Designing a nanobody against a HicB family antitoxin

How does a binder grip a surface that is partly oily and partly polar? The site considered here, on a type II toxin-antitoxin system HicB family antitoxin from Pirellulaceae, combines a helix bearing leucines and polar side chains with a neighbouring strand and loop. Covering hydrocarbon is generally favourable, but any polar group buried along with it gives up water and needs a new partner. All structures and binding effects described here are inferred by computation, and none has been observed in an experiment.

The target sequence, possibly one domain of the protein, is: MSYYVIIETDQGYTIAGVREGSNAETAAQEAGGVLIDDARYHTLEQALNVLSAMPSPFPSKAMG

The starting nanobody is: QVQLVESGGGLVQAGGSLRLSCAASGRTDRIKYVGWFRQAPGKERDIVAAIASGNGNTYYADSVKGRFTISRDNAKNTVYLQMNSLKPEDTAVYYCNARVRSPGTGEYYDSWGQGTQVTVSS

Residues are numbered sequentially along each chain, without an antibody numbering scheme. Every mutation is in the binder, and each trial is made from, and compared with, the best design so far. At the outset, the binder's CDR1 loop and framework lie against the target's helix, while its CDR2 loop spans helix, strand and loop.

What does R99V do in CDR3? The variant is predicted to bind more weakly, so the starting design stays. The binder's Arg99 lightly brushes the target's Glu45 and Asn49, and with valine the complex can no longer be modelled with confidence. Valine offers nothing to these polar neighbours, which suggests that the position benefits from a hydrogen-bond donor.

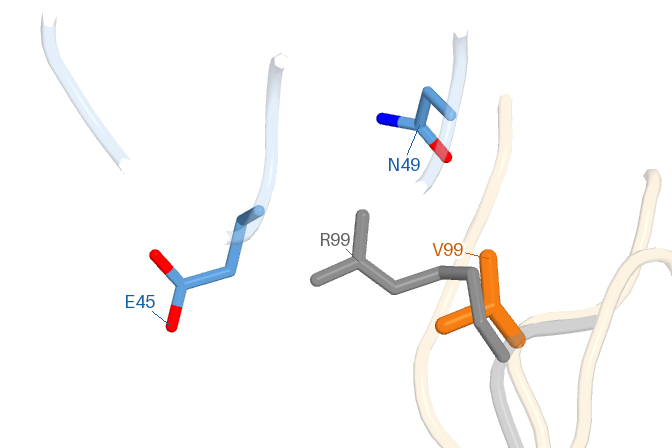
R99V near the target's Glu45 and Asn49, with the old side chain in gray, the new one in orange and target residues in blue, as in all the close-ups. Each close-up shows one of several predicted models, with close polar atoms joined by dashes; only those that persist from model to model count as bonds in the text.

How does Y33F/N55S fare? It scores far below the starting design and is dropped. The binder's Tyr33, in CDR1, rests against the target's Leu48. Its Asn55, in CDR2, hydrogen-bonds to the backbone of the target's Leu51, Ser52 and Met54 and touches Ser56. The variant has no reliable placement. Phenylalanine keeps the ring but loses the hydroxyl, and serine is shorter than asparagine and lacks its amide. Either change could be responsible.

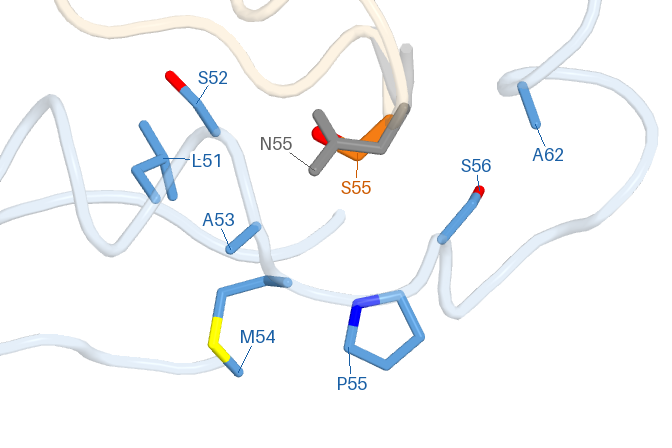
N55S laid onto the earlier pose, beside the target's Leu51 to Ser56.

What happens with Y33D alone? Predicted binding is much weaker, and the mutation is discarded. The binder's tyrosine covered the target's Leu48, whereas the aspartate variant finds no convincing position. A short, charged side chain is a poor cover for leucine, and the target's nearby Glu45 may also repel it.

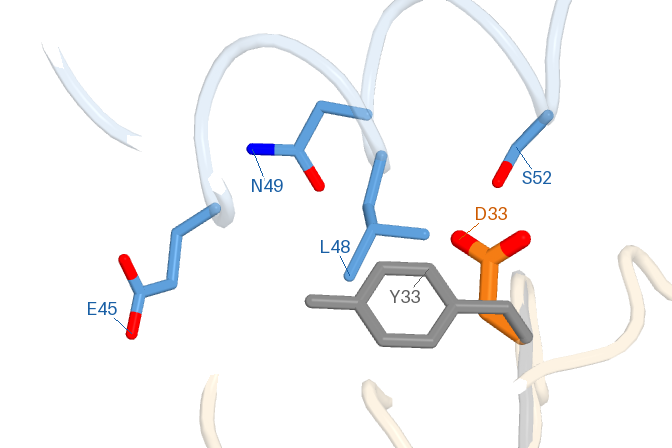
Y33D laid onto the earlier pose, with the target's Glu45, Leu48, Asn49 and Ser52.

And Y33S, which puts a neutral residue there? This also scores far below the starting design, which remains in place. Again a contact with the target's Leu48 gives way to an uncertain complex. Serine has a hydroxyl and no charge, so the likely loss shared with aspartate is the broad aromatic surface.

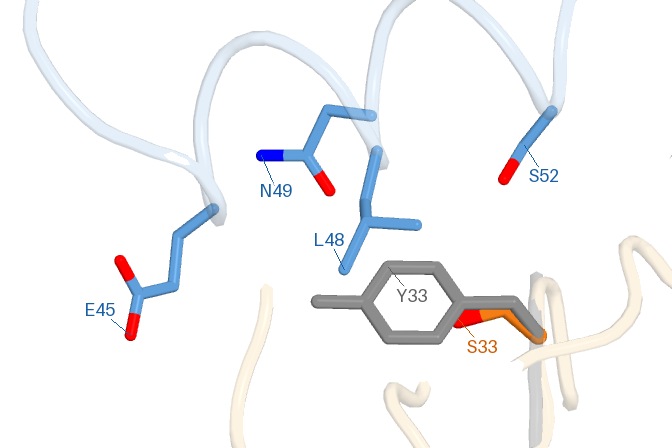
Y33S laid onto the earlier pose, with the target's Glu45, Leu48, Asn49 and Ser52.

What comes of Y33R/G56K/R99E? The combination is predicted to bind much more weakly and is set aside, with no dependable model of the complex. It removes the binder's ring from the target's Leu48, adds a lysine where the binder's Gly56 had no steady contact, and puts an acid at position 99 near the target's Glu45. Losing Tyr33 could be enough, judging by the single mutations, but the individual effects cannot be separated.

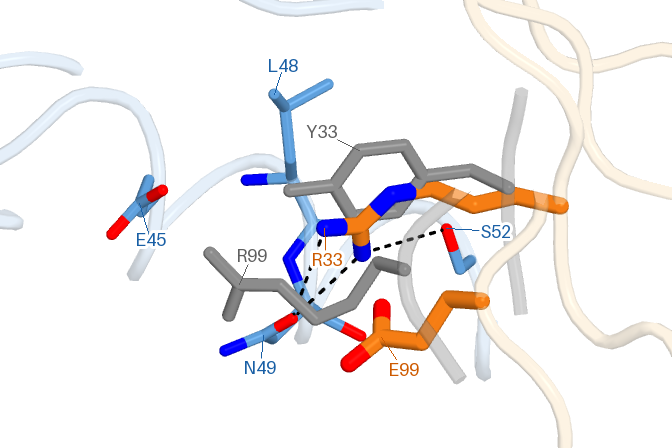
Y33R and R99E, with the target's Glu45, Leu48, Asn49 and Ser52.

How does K32Y affect CDR1? It scores far below the starting design and is not kept. The binder's Lys32 lies against the target's Ser52, and with tyrosine the placement becomes uncertain. A stiff ring may fit this polar stretch of helix less well than a slender, flexible chain with an amine at its tip.

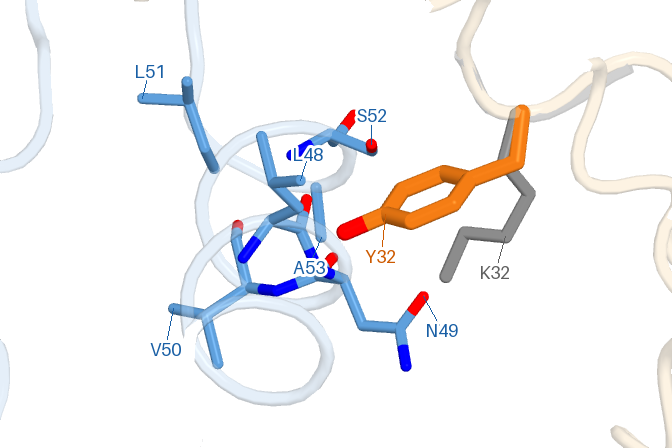
K32Y laid onto the earlier pose, beside the target's Leu48 to Ala53.

What about R101Q/Y108L, both in CDR3? This pair is predicted to bind more tightly and becomes the best design so far. Neither arginine nor glutamine at binder position 101 has a steady target contact, and leucine at 108 grazes the target's Asn49 just as tyrosine did. The contacts do not explain the gain, and neither mutation can be credited alone.

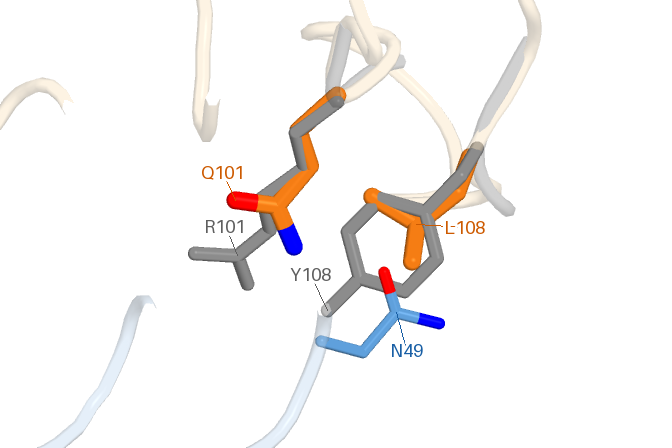
Y108L and R101Q, with the target's Asn49.

Where does A52H/N57Y/D110H lead? It scores far below the best design so far and is discarded. Before the change, the binder's Ala52 touches the target's Ser52, and the binder's Asn57 hydrogen-bonds to the backbone of the target's Tyr13 while lying against Tyr13 and Leu51. The binder's Asp110 sits near the like charge of the target's Glu45. Afterwards no placement is trustworthy. Any relief of that repulsion may be outweighed by losing the amide or by fitting rings into CDR2.

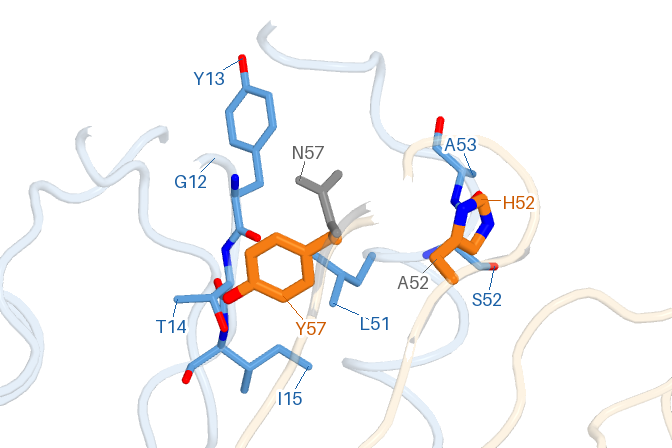
N57Y and A52H laid onto the earlier pose, with the target's Gly12 to Ile15 and Leu51 to Ala53.

What is the effect of K32R/A52S/Y59E? Binding is predicted to be much weaker, so none of these is retained. The binder's Lys32 and Ala52 had touched the target's Ser52, the lysine only lightly, and the binder's Tyr59 had covered the target's Ile15 and Leu44. The variant cannot be positioned with confidence. Putting glutamate against that oily patch is the most suspicious change, although it is not tested alone.

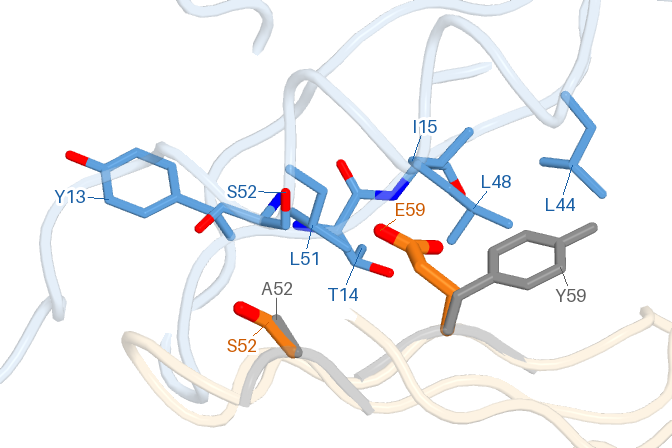
Y59E and A52S laid onto the earlier pose, with target residues including Ile15, Leu44 and Ser52.

How does R99N compare? It scores above the best design so far and is carried forward. In the design it is made from, the binder's Arg99 lies against the target's Glu45 and forms a salt bridge with it. Asparagine makes a hydrogen bond to that glutamate instead, and the backbone of the binder's Asn55 gains a hydrogen bond to the target's Ser56. Taken with the valine result, this suggests that a polar donor suits position 99 and that positive charge is dispensable.

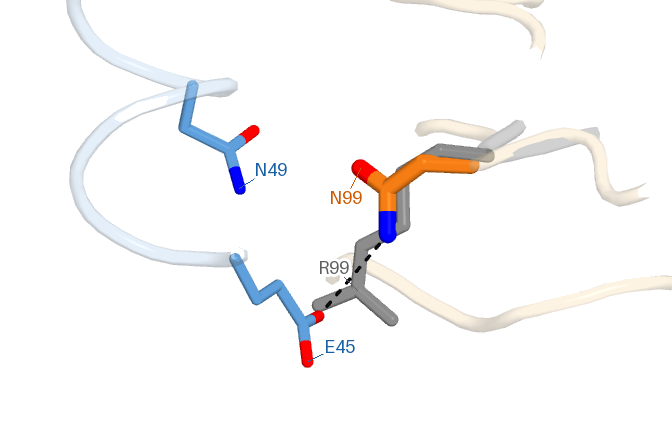
R99N, with the target's Glu45 and Asn49.

What does A52M/S102R/L108V bring? The variant is predicted to bind more tightly, and all three mutations are kept. Where the binder's Ala52 touched only the target's Ser52, methionine also reaches Leu51. Binder position 102 has no steady contact before or after, and the light touch at 108 moves from the target's Asn49 to Glu45. The binder's Asn55 and Asn57 gain contacts with the target's Met54 and Pro57 respectively, while the binder's Ala50 loses its contact with Leu48. A flexible, nonpolar methionine against leucine is a plausible source of the gain, but no variant isolates it.

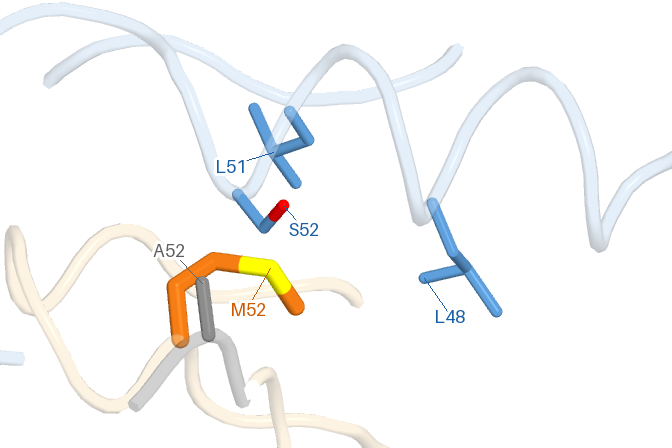
A52M, with the target's Leu48, Leu51 and Ser52.

What follows from K32I/G56N? It scores far below the best design so far and goes no further. The binder's Lys32 now hydrogen-bonds to the target's Asn49, and its Gly56 skims the target's Pro57. With both replaced, the modelled complex is unreliable. Isoleucine cannot make that hydrogen bond, and replacing glycine could strain the CDR2 turn, so either may contribute.

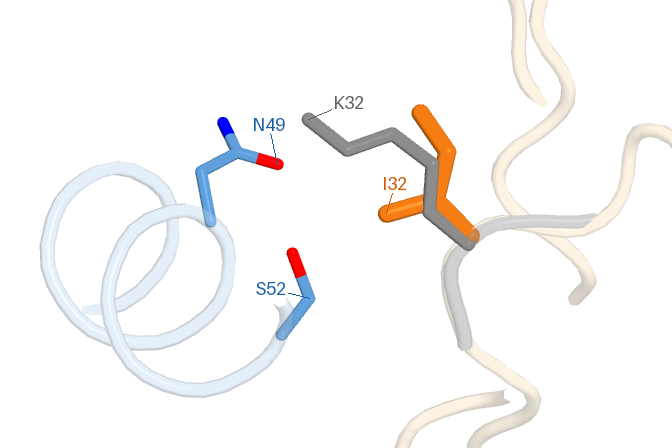
K32I laid onto the earlier pose, with the target's Asn49 and Ser52.

What does N55Y do by itself? It is predicted to bind much more weakly and is dropped. The binder's Asn55 had hydrogen-bonded to the backbone of the target's Leu51, Ser52 and Met54, and through its own backbone to Ser56. Tyrosine only leans against the target's Pro55 and Ser56. The binder shifts, and its Asn57 loses both a hydrogen bond to the Pro55 backbone and its contact with Pro57. Backbone groups at the end of a helix often lack partners, and a compact amide probably satisfies them in a way the ring cannot.

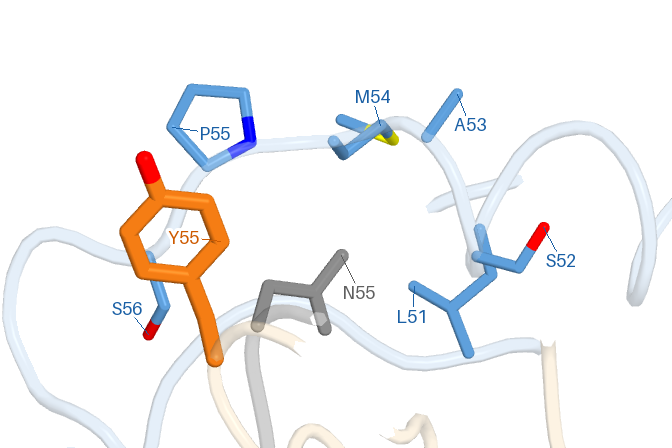
N55Y, beside the target's Leu51 to Ser56.

How does N55L/N57Y/T58Y turn out? It scores far below the best design so far, which is unchanged. The mutations remove the binder's Asn55 amide from the helix end and its Asn57 amide from the backbone of the target's Tyr13 and Pro55. No credible placement emerges. Leucine is close to asparagine in size but has no side-chain hydrogen bonds to offer. The binder's Thr58 bonds to the target's Thr14 through its backbone, which tyrosine could in principle preserve, so the lost amides are the likelier cause.

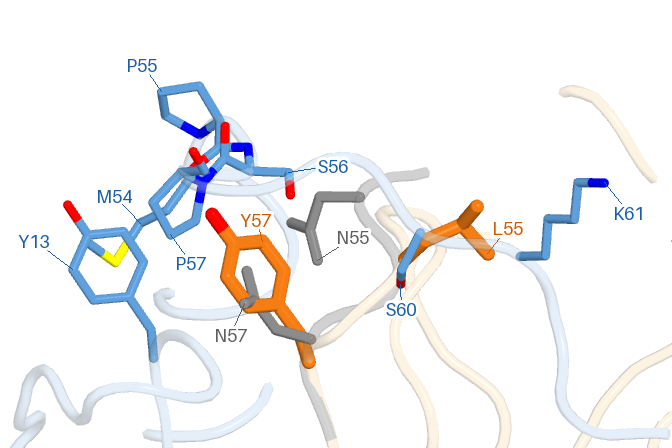
N57Y and N55L, with target residues including Tyr13 and Met54 to Pro57.

What about R30S in CDR1? It is predicted to bind more tightly and becomes the best design so far. Neither the binder's arginine nor its replacement makes a steady contact with the target. The gain belongs to this mutation, but the contacts do not account for it.

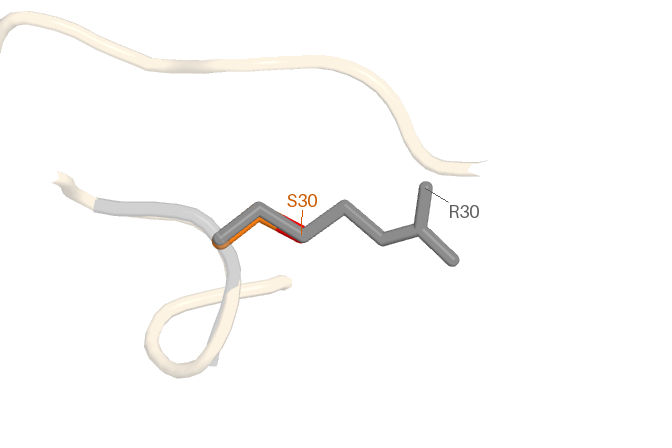
R30S, with no target residue close enough to be drawn.

What results from M52D/N55D/D110P? The variant scores far below the best design so far and is not adopted. It sits on the target in a different way. Binder position 52 leaves the target's Leu51 and Ser52 and only brushes Leu44, Asp55 has no steady contact, and Pro110 lands against the target's Gln11, Gly12 and Thr14. Aspartate resembles asparagine in shape but cannot donate hydrogen bonds to backbone carbonyls, and it is a poor partner for leucine. Both effects may help dislodge CDR2, though the proline could also contribute.

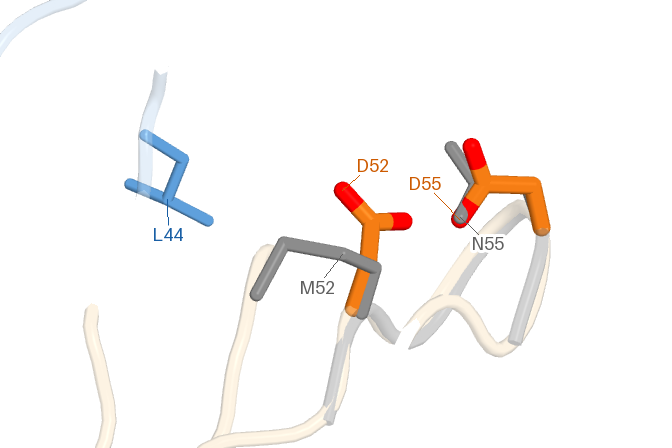
N55D and M52D, with the old binder laid onto the new pose and the target's Leu44 drawn.

What does G54A change in CDR2? It scores about level with the best design so far, so glycine stays. The binder's Gly54 grazes the target's Ser56, and alanine grazes both Ser52 and Ser56. There appears to be room for a methyl group, with little to gain from it.

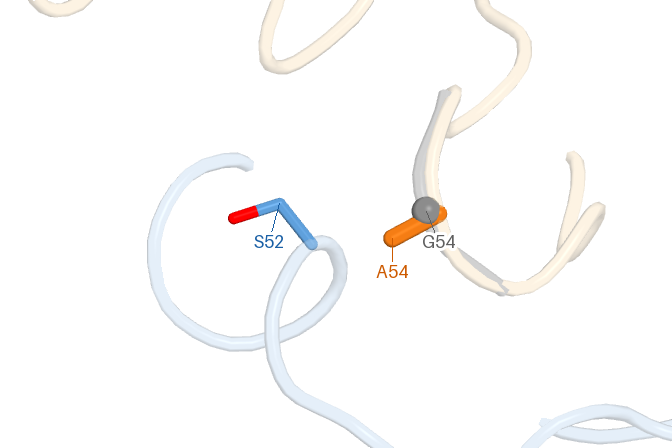
G54A, with the target's Ser52.

The best design overall comes from the R30S trial and carries R30S/A52M/R99N/R101Q/S102R/Y108V. It scores far above the starting design, and its interface is modelled with confidence.

Its sequence is: QVQLVESGGGLVQAGGSLRLSCAASGRTDSIKYVGWFRQAPGKERDIVAAIMSGNGNTYYADSVKGRFTISRDNAKNTVYLQMNSLKPEDTAVYYCNANVQRPGTGEVYDSWGQGTQVTVSS

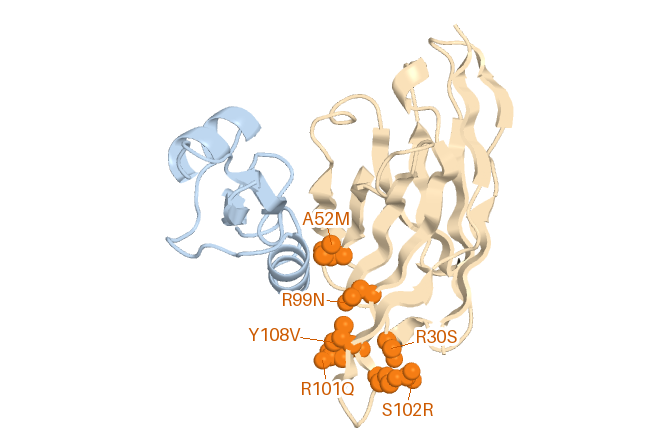
The whole final complex, with the target in pale blue, the binder in pale orange and the side chains that differ from the start as orange spheres.

For this target, the predictions favor a binder that pairs backbone hydrogen bonds with cover for exposed hydrocarbon. CDR2 carries much of the interface. The binder's Asn55 supplies an amide to the backbone at the end of the target's helix, and every variant replacing it scores far lower. Asn57 bridges the backbone of the target's Tyr13 and Pro55, although it is only ever replaced alongside other residues. The backbone of the binder's Thr58 bonds to the target's Thr14.

Around these bonds, the favored design has aromatic or nonpolar side chains: Tyr33 on the target's Leu48, Tyr59 on Ile15 and Leu44, Met52 on Leu51 and Ser52, and the never-mutated framework residue Ile47 on Leu44. The helix's polar side chains appear to suit hydrogen-bond donors, with the binder's Lys32 reaching the target's Asn49. At binder position 99, asparagine is favored over arginine, and arginine over valine, though the bond to the target's Glu45 is not among the final model's main contacts. Serine is favored over arginine at position 30 for reasons the contacts leave open.

The predictions argue against small polar residues at binder position 33, aromatic rings at 32 or 55, and valine at 99. Less certainly, since these appear only in combinations, they also argue against acids at 52, 55 or 59 and against tyrosine at 57.